# Substitutions in a minibinder directed at a WYL domain-containing protein

The starting design is a 63-residue minibinder with four strands and a helix, whose strands and adjoining loops lie against a WYL domain-containing protein from Gammaproteobacteria. All structures and binding effects described here are computational predictions, not measurements.

Target sequence: MLGDQTMLPDAVQILSAAIANKRCVQIYYKSQARPRVIEPHVLFRSKSGRYVVESFQIRGYCSNKRQPPFWRPFQLKKIVNMRVMPELFNLREKEGFSTIRKMVTGEVLSAAEEGLEDYFYFNPEVCGPPKPAGWGESTYRLQS

Starting binder: MNYTAEVLKDKDGDYEIYAYYEDMQIDIYTFSDGLVMVNNTGKTEEQKEIAKEIVKEVLEKLQ

A model of the two together, with the target as the first chain:
């Protein structure tokens, strides 16, 4: 009976908001010690149920020693920590986002859009979970 | 076709493949459930067709 309140993982909620507001996100991925700074553009669920965020990575770790920037999909289940940053991004149309967007299959949960920026950010007093025990897990992990 | 590729496989069977052909980078991400995502820096239609051929060849070699 109580499963409804655990259907969305915190990462989905955090990334959906970052996409809508076009905010950069710092992530730690897999067992990698250095973080990455990404511009999350499309959050989707594949037909097999896998959650993926297609992002333009602008800084940080690269496993093949390729230097950012580049497009990279990240599986949410392999993100071990993330922090929404105050840094904003613009839609990467010149870097090929329209082609990237067309390749996304499955259920799109959030996608960055041209022209509108939502300058309303999370208000901790309003956007937190209904209970105090949950408010720090998704809303108050923002860092400077 | 004359390209180089770096192949990385993780414990879940997912691949990150970074191919280089002339001034073009081709990133191939495969997932064990069959999802394949490709990001390519090629801008001309010729470059895009070359990238498709490289992706096909790389994926056949993973067989």
């Amino acid at each position: 009976m109580l499963g409804d309140q655990t259907m969305l993982p915190d990462a989905v909620q955090i990334l959906s908001a970052a996409i809508a507001n076009k905010r950069c996100v710092q992530i730690y991925y897999k067992s990698q010690a250095r973080p990455r700074v990404i511009e999350p553009h499309v959050l989707f669920r594949s037909k097999s149920g896998r959650y993926v965020v297609e992002s333009f990575q602008i800084r940080g770790y690269c496993s093949n020693k390729r230097q950012p920037p580049f497009w990279r999909p990240f599986q949410l289940k392999k993100i071990v920590n993330m922090r929404v940053m105050p840094e904003l991004f613009n839609l990467r149309e010149k870097e090929g986002f329209s082609t990237i967007r067309k390749m996304v299959t499955g259920e799109v949960l959030s996608a960055a859009e041209e022209g509108l920026e939502d300058y309303f950010y999370f208000n901790p007093e309003v956007c937190g979970p209904p209970k105090p025990a949950g408010w720090g897990e998704s809303t108050y992990r923002l860092q400077s | 076709m004359n390209y180089t590729a770096e192949v990385l496989k993780d414990k879940d069977g997912d691949y990150e493949i970074y191919a280089y052909y002339e001034d073009m980078q081709i990133d191939i991400y495969t997932f064990s459930d069959g999802l394949v995502m490709v990001n390519n820096t090629g801008k001309t239609e010729e470059q895009k067709e070359i990238a498709k051929e490289i992706v096909k060849e790389v994926l056949e070699k993973l067989q």

Binder residues D10, D12, D14, E16, D27 and D33 form salt bridges across a basic surface made of target K30, R50, R66, R72 and K78. Binder Y29, F31 and M37 gather around target P73, and binder N39 rests on target W71. Each step is compared with the parent sequence, the best design up to that point, and all substitutions are in the binder.

## Step 1. N39Y

As a variant of the parent sequence, N39Y is predicted to be a much stronger binder of the target. The asparagine, on strand 4, lies against target W71 and hydrogen bonds to its backbone. Tyrosine gives up that bond but spreads over target E54, W71, R72 and P73 and hydrogen bonds to E54, as the binder settles into a shifted pose. A broad ring with a polar tip probably suits this partly nonpolar, partly charged patch. N39Y is carried forward.

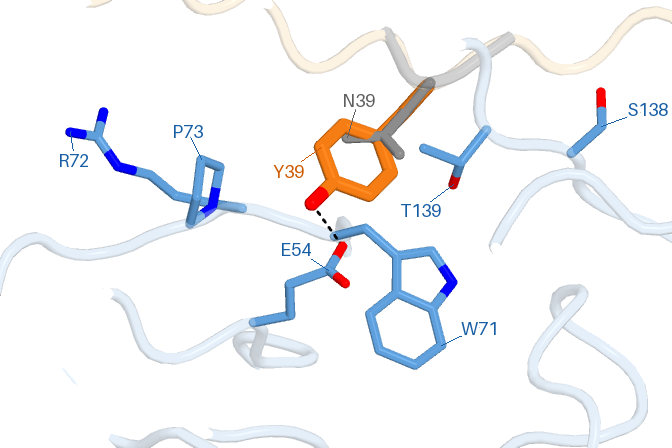
N39Y with target E54, W71, R72 and P73, showing the old side chain in gray, the new one in orange and target residues in blue. Each close-up shows one of several predicted models, with close polar atoms joined by dashes; the text counts only contacts that most of the models share.

## Step 2. L35I

Carrying L35I, the binder is predicted to bind about as well as the parent sequence. This strand 4 side chain moves from target F44 to S46, while binder F31 gains contact with target V52. The site appears to accept either aliphatic shape, and leucine is retained.

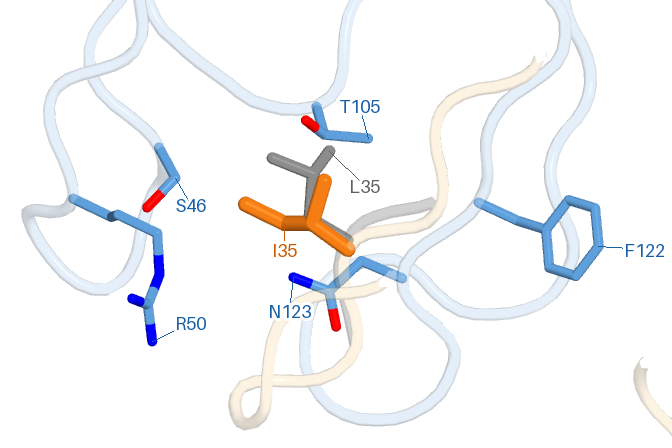
L35I near target S46 and R50, with the old binder laid onto the new pose.

## Step 3. D14R

The binder with D14R is expected to bind the target far less avidly than the parent sequence. The strand 2 aspartate hydrogen bonds to target Q75 and forms a salt bridge with K78. Arginine loses these interactions and puts a positive charge near target R50, K77 and K78. Repulsion is the likely cause, and D14 stays.

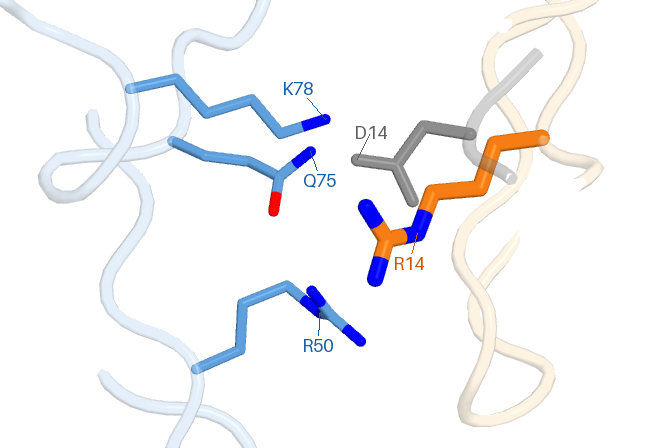
D14R with target R50, Q75 and K78.

## Step 4. E6L, V38Y and K43H

Between the parent sequence and the E6L/V38Y/K43H variant, neither is clearly the better predicted binder. On strand 1, E6 lies against target K65, whereas leucine only grazes N64. Binder Y38 just reaches target M103, which valine does not, and loop position 43 makes no lasting contact in either form. These peripheral changes seem to add little, and none is kept.

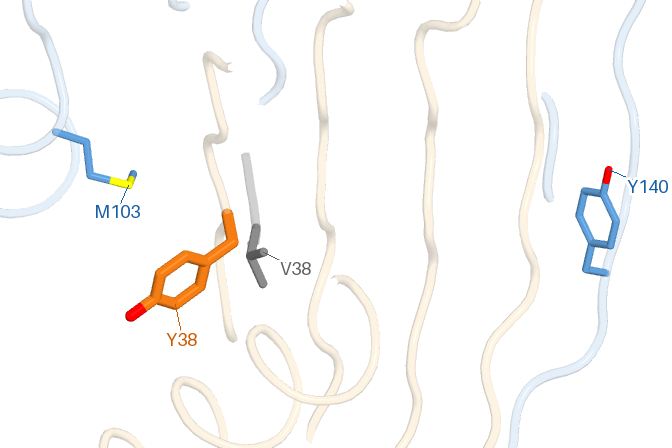
V38Y with target M103 and Y140.

## Step 5. Y29R

The Y29R variant is predicted to lose much of its affinity for the target. The strand 3 tyrosine rests against target R72 and P73. With arginine, the binder cannot be placed reliably, so its new contacts are unknown. Removing a ring from the proline and bringing a positive charge toward R72 are both plausible penalties. Y29 is retained.

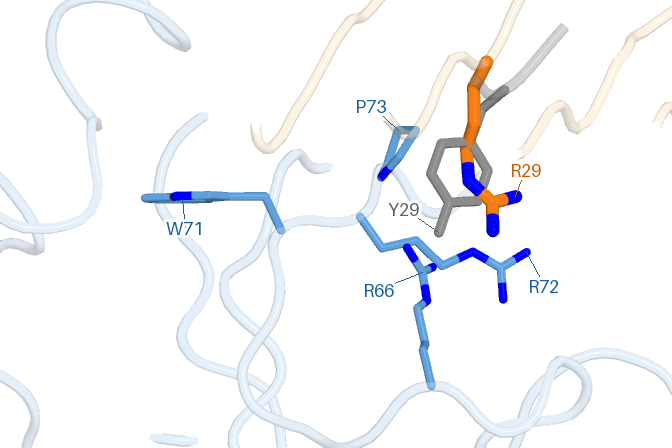
Y29R with target R66, W71, R72 and P73.

## Step 6. Y15M, Y39N and N40L

By the model's reckoning, the Y15M/Y39N/N40L variant is a far weaker binder than the parent sequence. Binder positions 15 and 40 make no persistent target contact before or after. Asparagine at 39 touches only target W71, giving up the hydrogen bond to E54 and the contacts with R72 and P73. Given step 1, this reversal probably explains much of the loss, and the set is discarded.

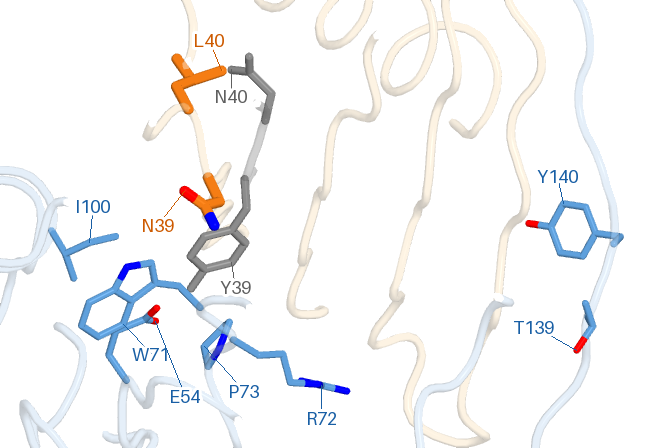
Y39N and N40L with target E54, W71, R72 and P73.

## Step 7. E6I

As a variant of the parent sequence, E6I is a weaker predicted binder. The glutamate lies along target K65, while isoleucine meets target R141 in a shifted pose. It offers that arginine no opposing charge, but the contacts explain the loss only partly, since leucine is tolerated alongside other substitutions in step 4. E6I is not kept.

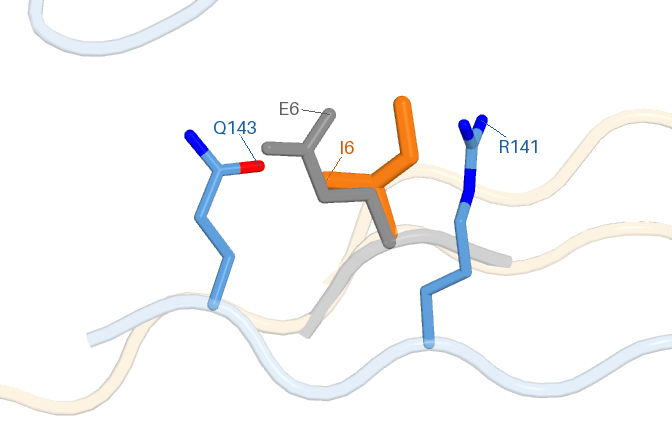
E6I with target R141 and Q143, with the old binder laid onto the new pose.

## Step 8. E16Y, V36A and K52S

Carrying E16Y, V36A and K52S, the binder is predicted to bind worse than the parent sequence. On strand 2, E16 forms salt bridges with target K30 and R72, whereas tyrosine offers only a hydrogen bond to K30. Binder position 36 goes from brushing target Y140 to a backbone hydrogen bond with it, and helix position 52 stays out of contact. Lost charge pairing is a likely cause, although it is not isolated. The parent sequence stands.

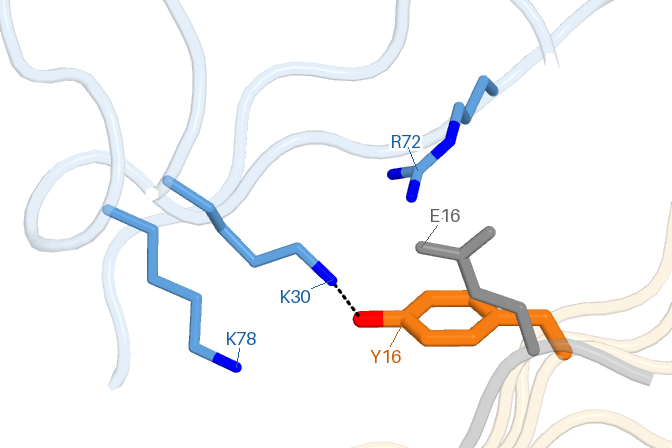
E16Y with target K30, R72 and K78.

## Step 9. Y29E, V38D and V55L

The binder with Y29E, V38D and V55L is expected to bind far less avidly than the parent sequence, and no dependable pose emerges. Of the original residues, only Y29 holds steady contact, with target R72 and P73. Glutamate might complement R72, but it lacks a ring to cover the proline. The changes on strand 4 and in the helix could also disturb the binder's fold. All are dropped.

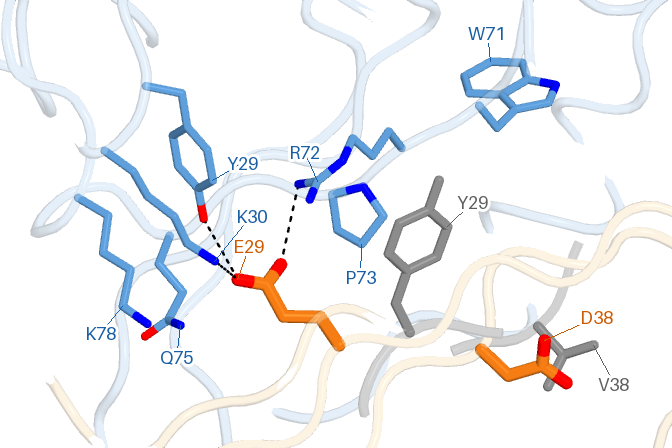
Binder substitutions Y29E and V38D with target K30, W71, R72 and P73.

## Step 10. E6Q, D10L and K43R

Of the parent sequence and the E6Q/D10L/K43R variant, the better predicted binder is the parent, by a wide margin. On strand 1, D10 forms salt bridges with target K30 and K78, which leucine merely skims. Binder Q6 keeps only faint contact with target K65, and position 43 remains off the interface. Losing the acid between the lysines is the most plausible cause, and the set is not kept.

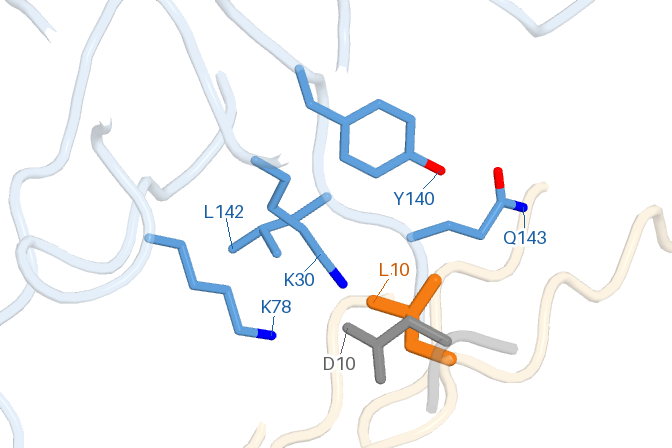
D10L with target K30 and K78.

## Step 11. F31Y, M37F and K61R

The F31Y/M37F/K61R variant is predicted to gain affinity for the target. On strand 4, phenylalanine keeps the contacts of M37 with target F44, E54 and P73 and adds V52. On strand 3, Y31 stays against target R50 and Q75 but leaves P73. Helix position 61 has no steady contact in either form. Fuller coverage of the nonpolar patch by F37 is a reasonable explanation, although no substitution is tested alone. All three enter the parent sequence.

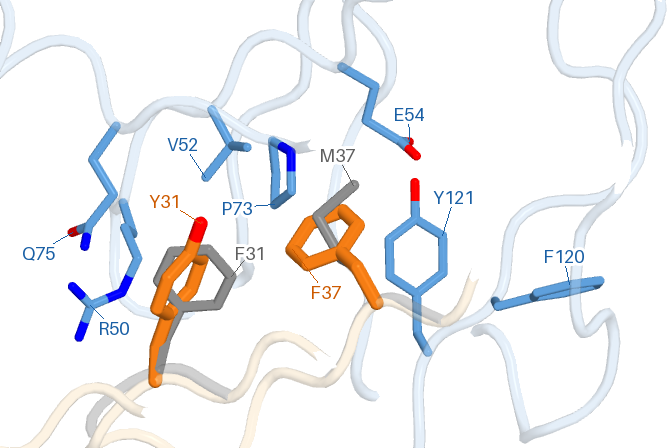
M37F and F31Y with target R50, V52, E54, P73 and Q75, with the old binder laid onto the new pose.

## Step 12. Y15I, Y29L and F37M

By the model's reckoning, the Y15I/Y29L/F37M variant is a much weaker binder than the parent sequence. Binder L29 keeps target P73 but loses R72, and M37 keeps P73 but loses F44, V52 and E54. Position 15 remains out of contact. The shifted pose adds backbone hydrogen bonds between binder Y3 and target S144, but these apparently cannot offset the thinner packing at the center. The set is discarded.

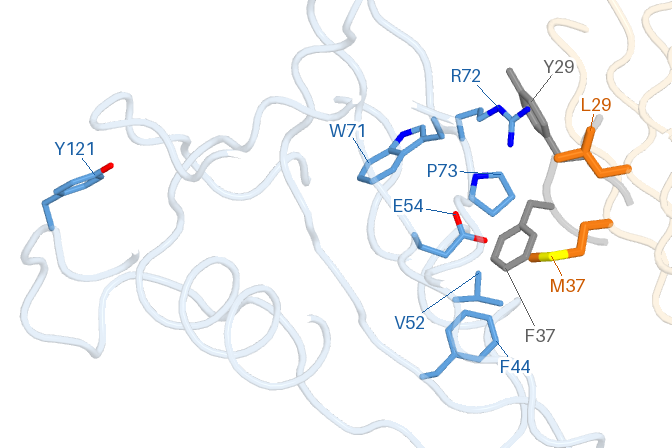
F37M and Y29L with target F44, V52, E54, R72 and P73.

## Step 13. T41L

As a variant of the parent sequence, T41L is predicted to be about equally effective. The loop threonine only brushes target F120, and leucine finds no consistent partner. Added hydrophobicity seems to achieve little where there is no surface to cover. T41 stays.

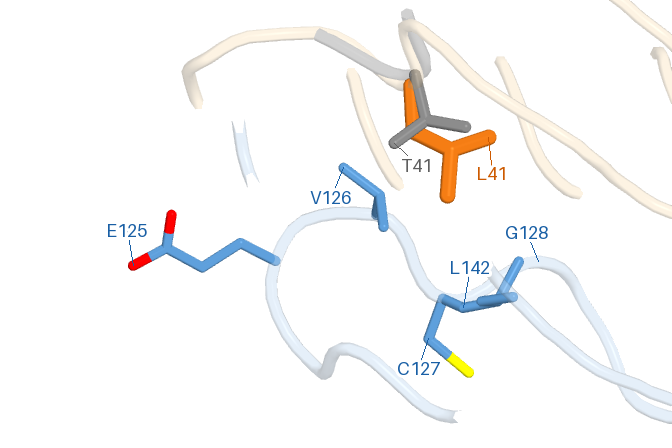
T41L with target E125, V126, C127 and G128, with the old binder laid onto the new pose.

## Step 14. E16K, D27N and G34A

Carrying E16K, D27N and G34A, the binder is predicted to bind far worse than the parent sequence. In the parent, E16 pairs with target R72 and hydrogen bonds to S63, D27 pairs with target R66, and G34 has no stable contact. The variant yields no trustworthy pose. Reversing one negative charge and neutralizing another probably spoils the match to the basic surface, though alanine could also strain the backbone at 34. None is carried forward.

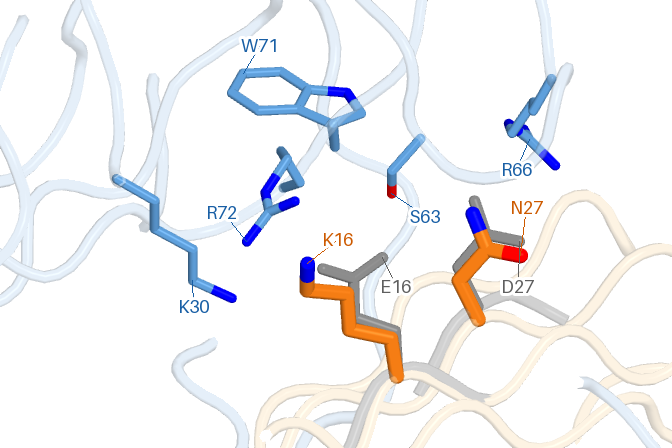
E16K and D27N with target K30, S63, R66 and R72, with the variant laid onto the earlier design's pose.

## Step 15. D33S

The binder with D33S is expected to bind less avidly than the parent sequence. The loop aspartate hydrogen bonds to target S48 and forms a salt bridge with R50. Serine still touches R50 but makes neither bond, and binder Y31 trades its R50 contact for a hydrogen bond to the backbone of target P73. A small polar group appears to be no replacement for the charge, so D33 remains.

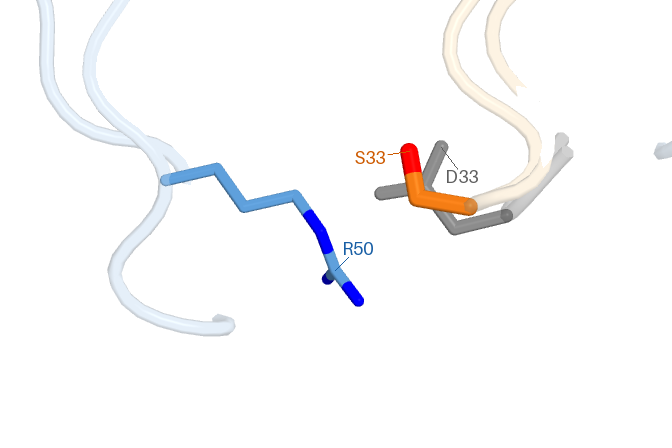
D33S with target R50, with the old binder laid onto the new pose.

## Step 16. F37M, Y39N and R61K

Between the parent sequence and the F37M/Y39N/R61K variant, the parent is by far the better predicted binder. Binder M37 retains target F44 and P73 but loses V52 and E54, while N39 is left with only target W71. Position 61 makes no lasting contact either way. The result agrees with steps 1 and 11 in suggesting that the strand 4 rings matter, and the reversions are rejected.

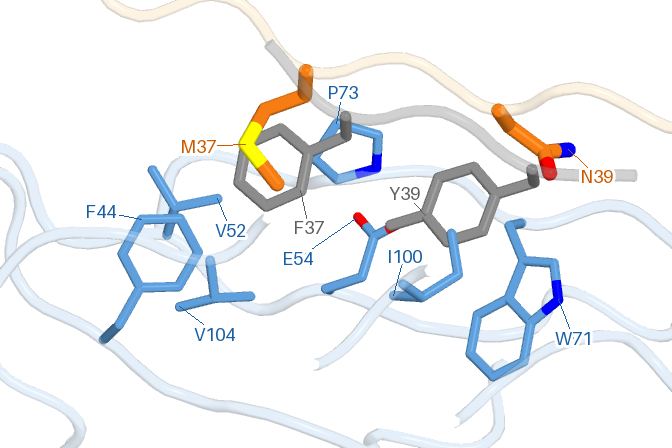
Y39N and F37M with target F44, V52, E54, W71 and P73.

## Step 17. E6D

The E6D variant is predicted to gain affinity for the target. In the parent, glutamate hydrogen bonds to target N64, whereas the shorter aspartate forms a salt bridge with target R141. The pose shifts, adding backbone hydrogen bonds from binder Y3 to target S144 and from binder K9 to target S138. The salt bridge may help align strand 1 with the target's C-terminal strand, which the uncharged isoleucine of step 7 could not do by this means. E6D is carried forward.

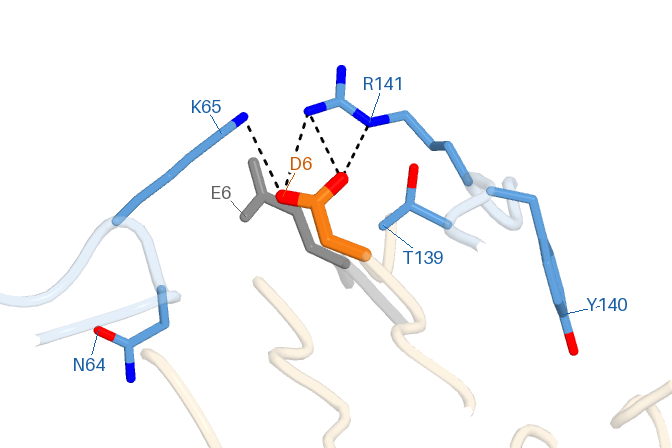
E6D with target N64, K65 and R141.

## Step 18. K11Y, L35E and N40F

By the model's reckoning, the K11Y/L35E/N40F variant is a weaker binder than the parent sequence. Loop residue 11 stays against target W135, but its backbone hydrogen bond moves from W135 to G136. Binder E35 replaces leucine's packing against target S46 with hydrogen bonds to S46, S48 and the K47 backbone, and position 40 loses a glancing contact with target R66. Binder F37 also leaves target V52. The contacts single out no cause, and the set is dropped.

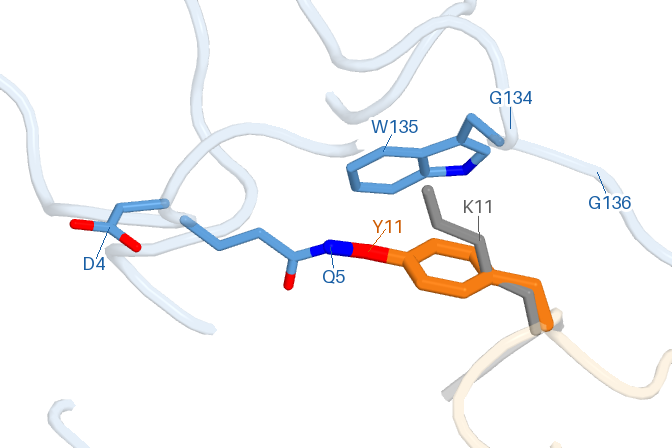
K11Y with target G134, W135 and G136.

## Step 19. D14I, Y15H and Y31H

As a variant of the parent sequence, D14I/Y15H/Y31H is a far weaker predicted binder. Isoleucine loses the salt bridges of D14 with target R50 and K78 and its hydrogen bond to Q75. Binder H31 preserves contact with target R50 and Q75, while position 15 stays marginal, grazing target K30 instead of Y140. Together with step 3, this points to the missing aspartate as the likely main cause. The parent sequence is retained.

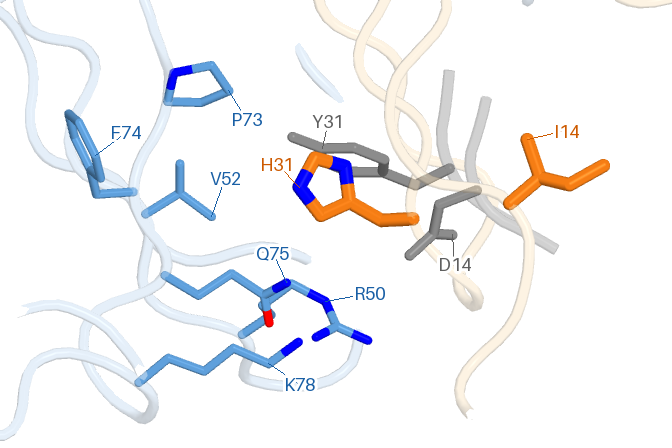
Y31H and D14I with target R50, Q75 and K78.

## The resulting design

The best design comes from step 17 and carries E6D, F31Y, M37F, N39Y and K61R. It is predicted to bind much more strongly than the starting design, and its interface is modelled with confidence.

Final binder: MNYTADVLKDKDGDYEIYAYYEDMQIDIYTYSDGLVFVYNTGKTEEQKEIAKEIVKEVLERLQ

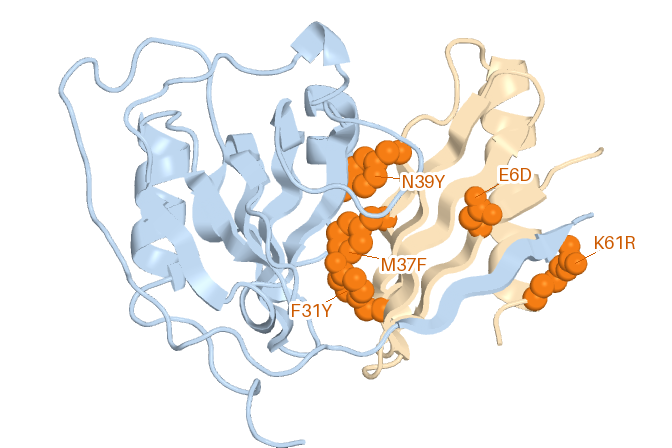
The final complex, with the target in pale blue, the binder in pale orange and side chains that differ from the start as orange spheres.

## What the target wants from a binder

The predictions favor an aromatic center on strands 3 and 4: binder Y29 against target R72 and P73, F37 over F44, V52, E54 and P73, and Y39 along W71 to P73 with its hydroxyl available to E54. Variants that replace these rings with smaller or charged side chains fare poorly.

Around this center, they favor acids facing the target's basic residues. Binder D14 pairs with target R50 and K78, and D33 with R50, both supported by single substitutions. Binder D10 (with target K30 and K78), E16 (with R72) and D27 (with R66) are supported only by combined changes. At position 6, aspartate is preferred, meeting target R141 while strand 1 pairs with the target backbone.

The main things to avoid are positive charge facing the basic surface, neutral replacements for its acidic partners and loss of the central rings. Added bulk at peripheral binder positions such as 38 and 41 brings no predicted benefit.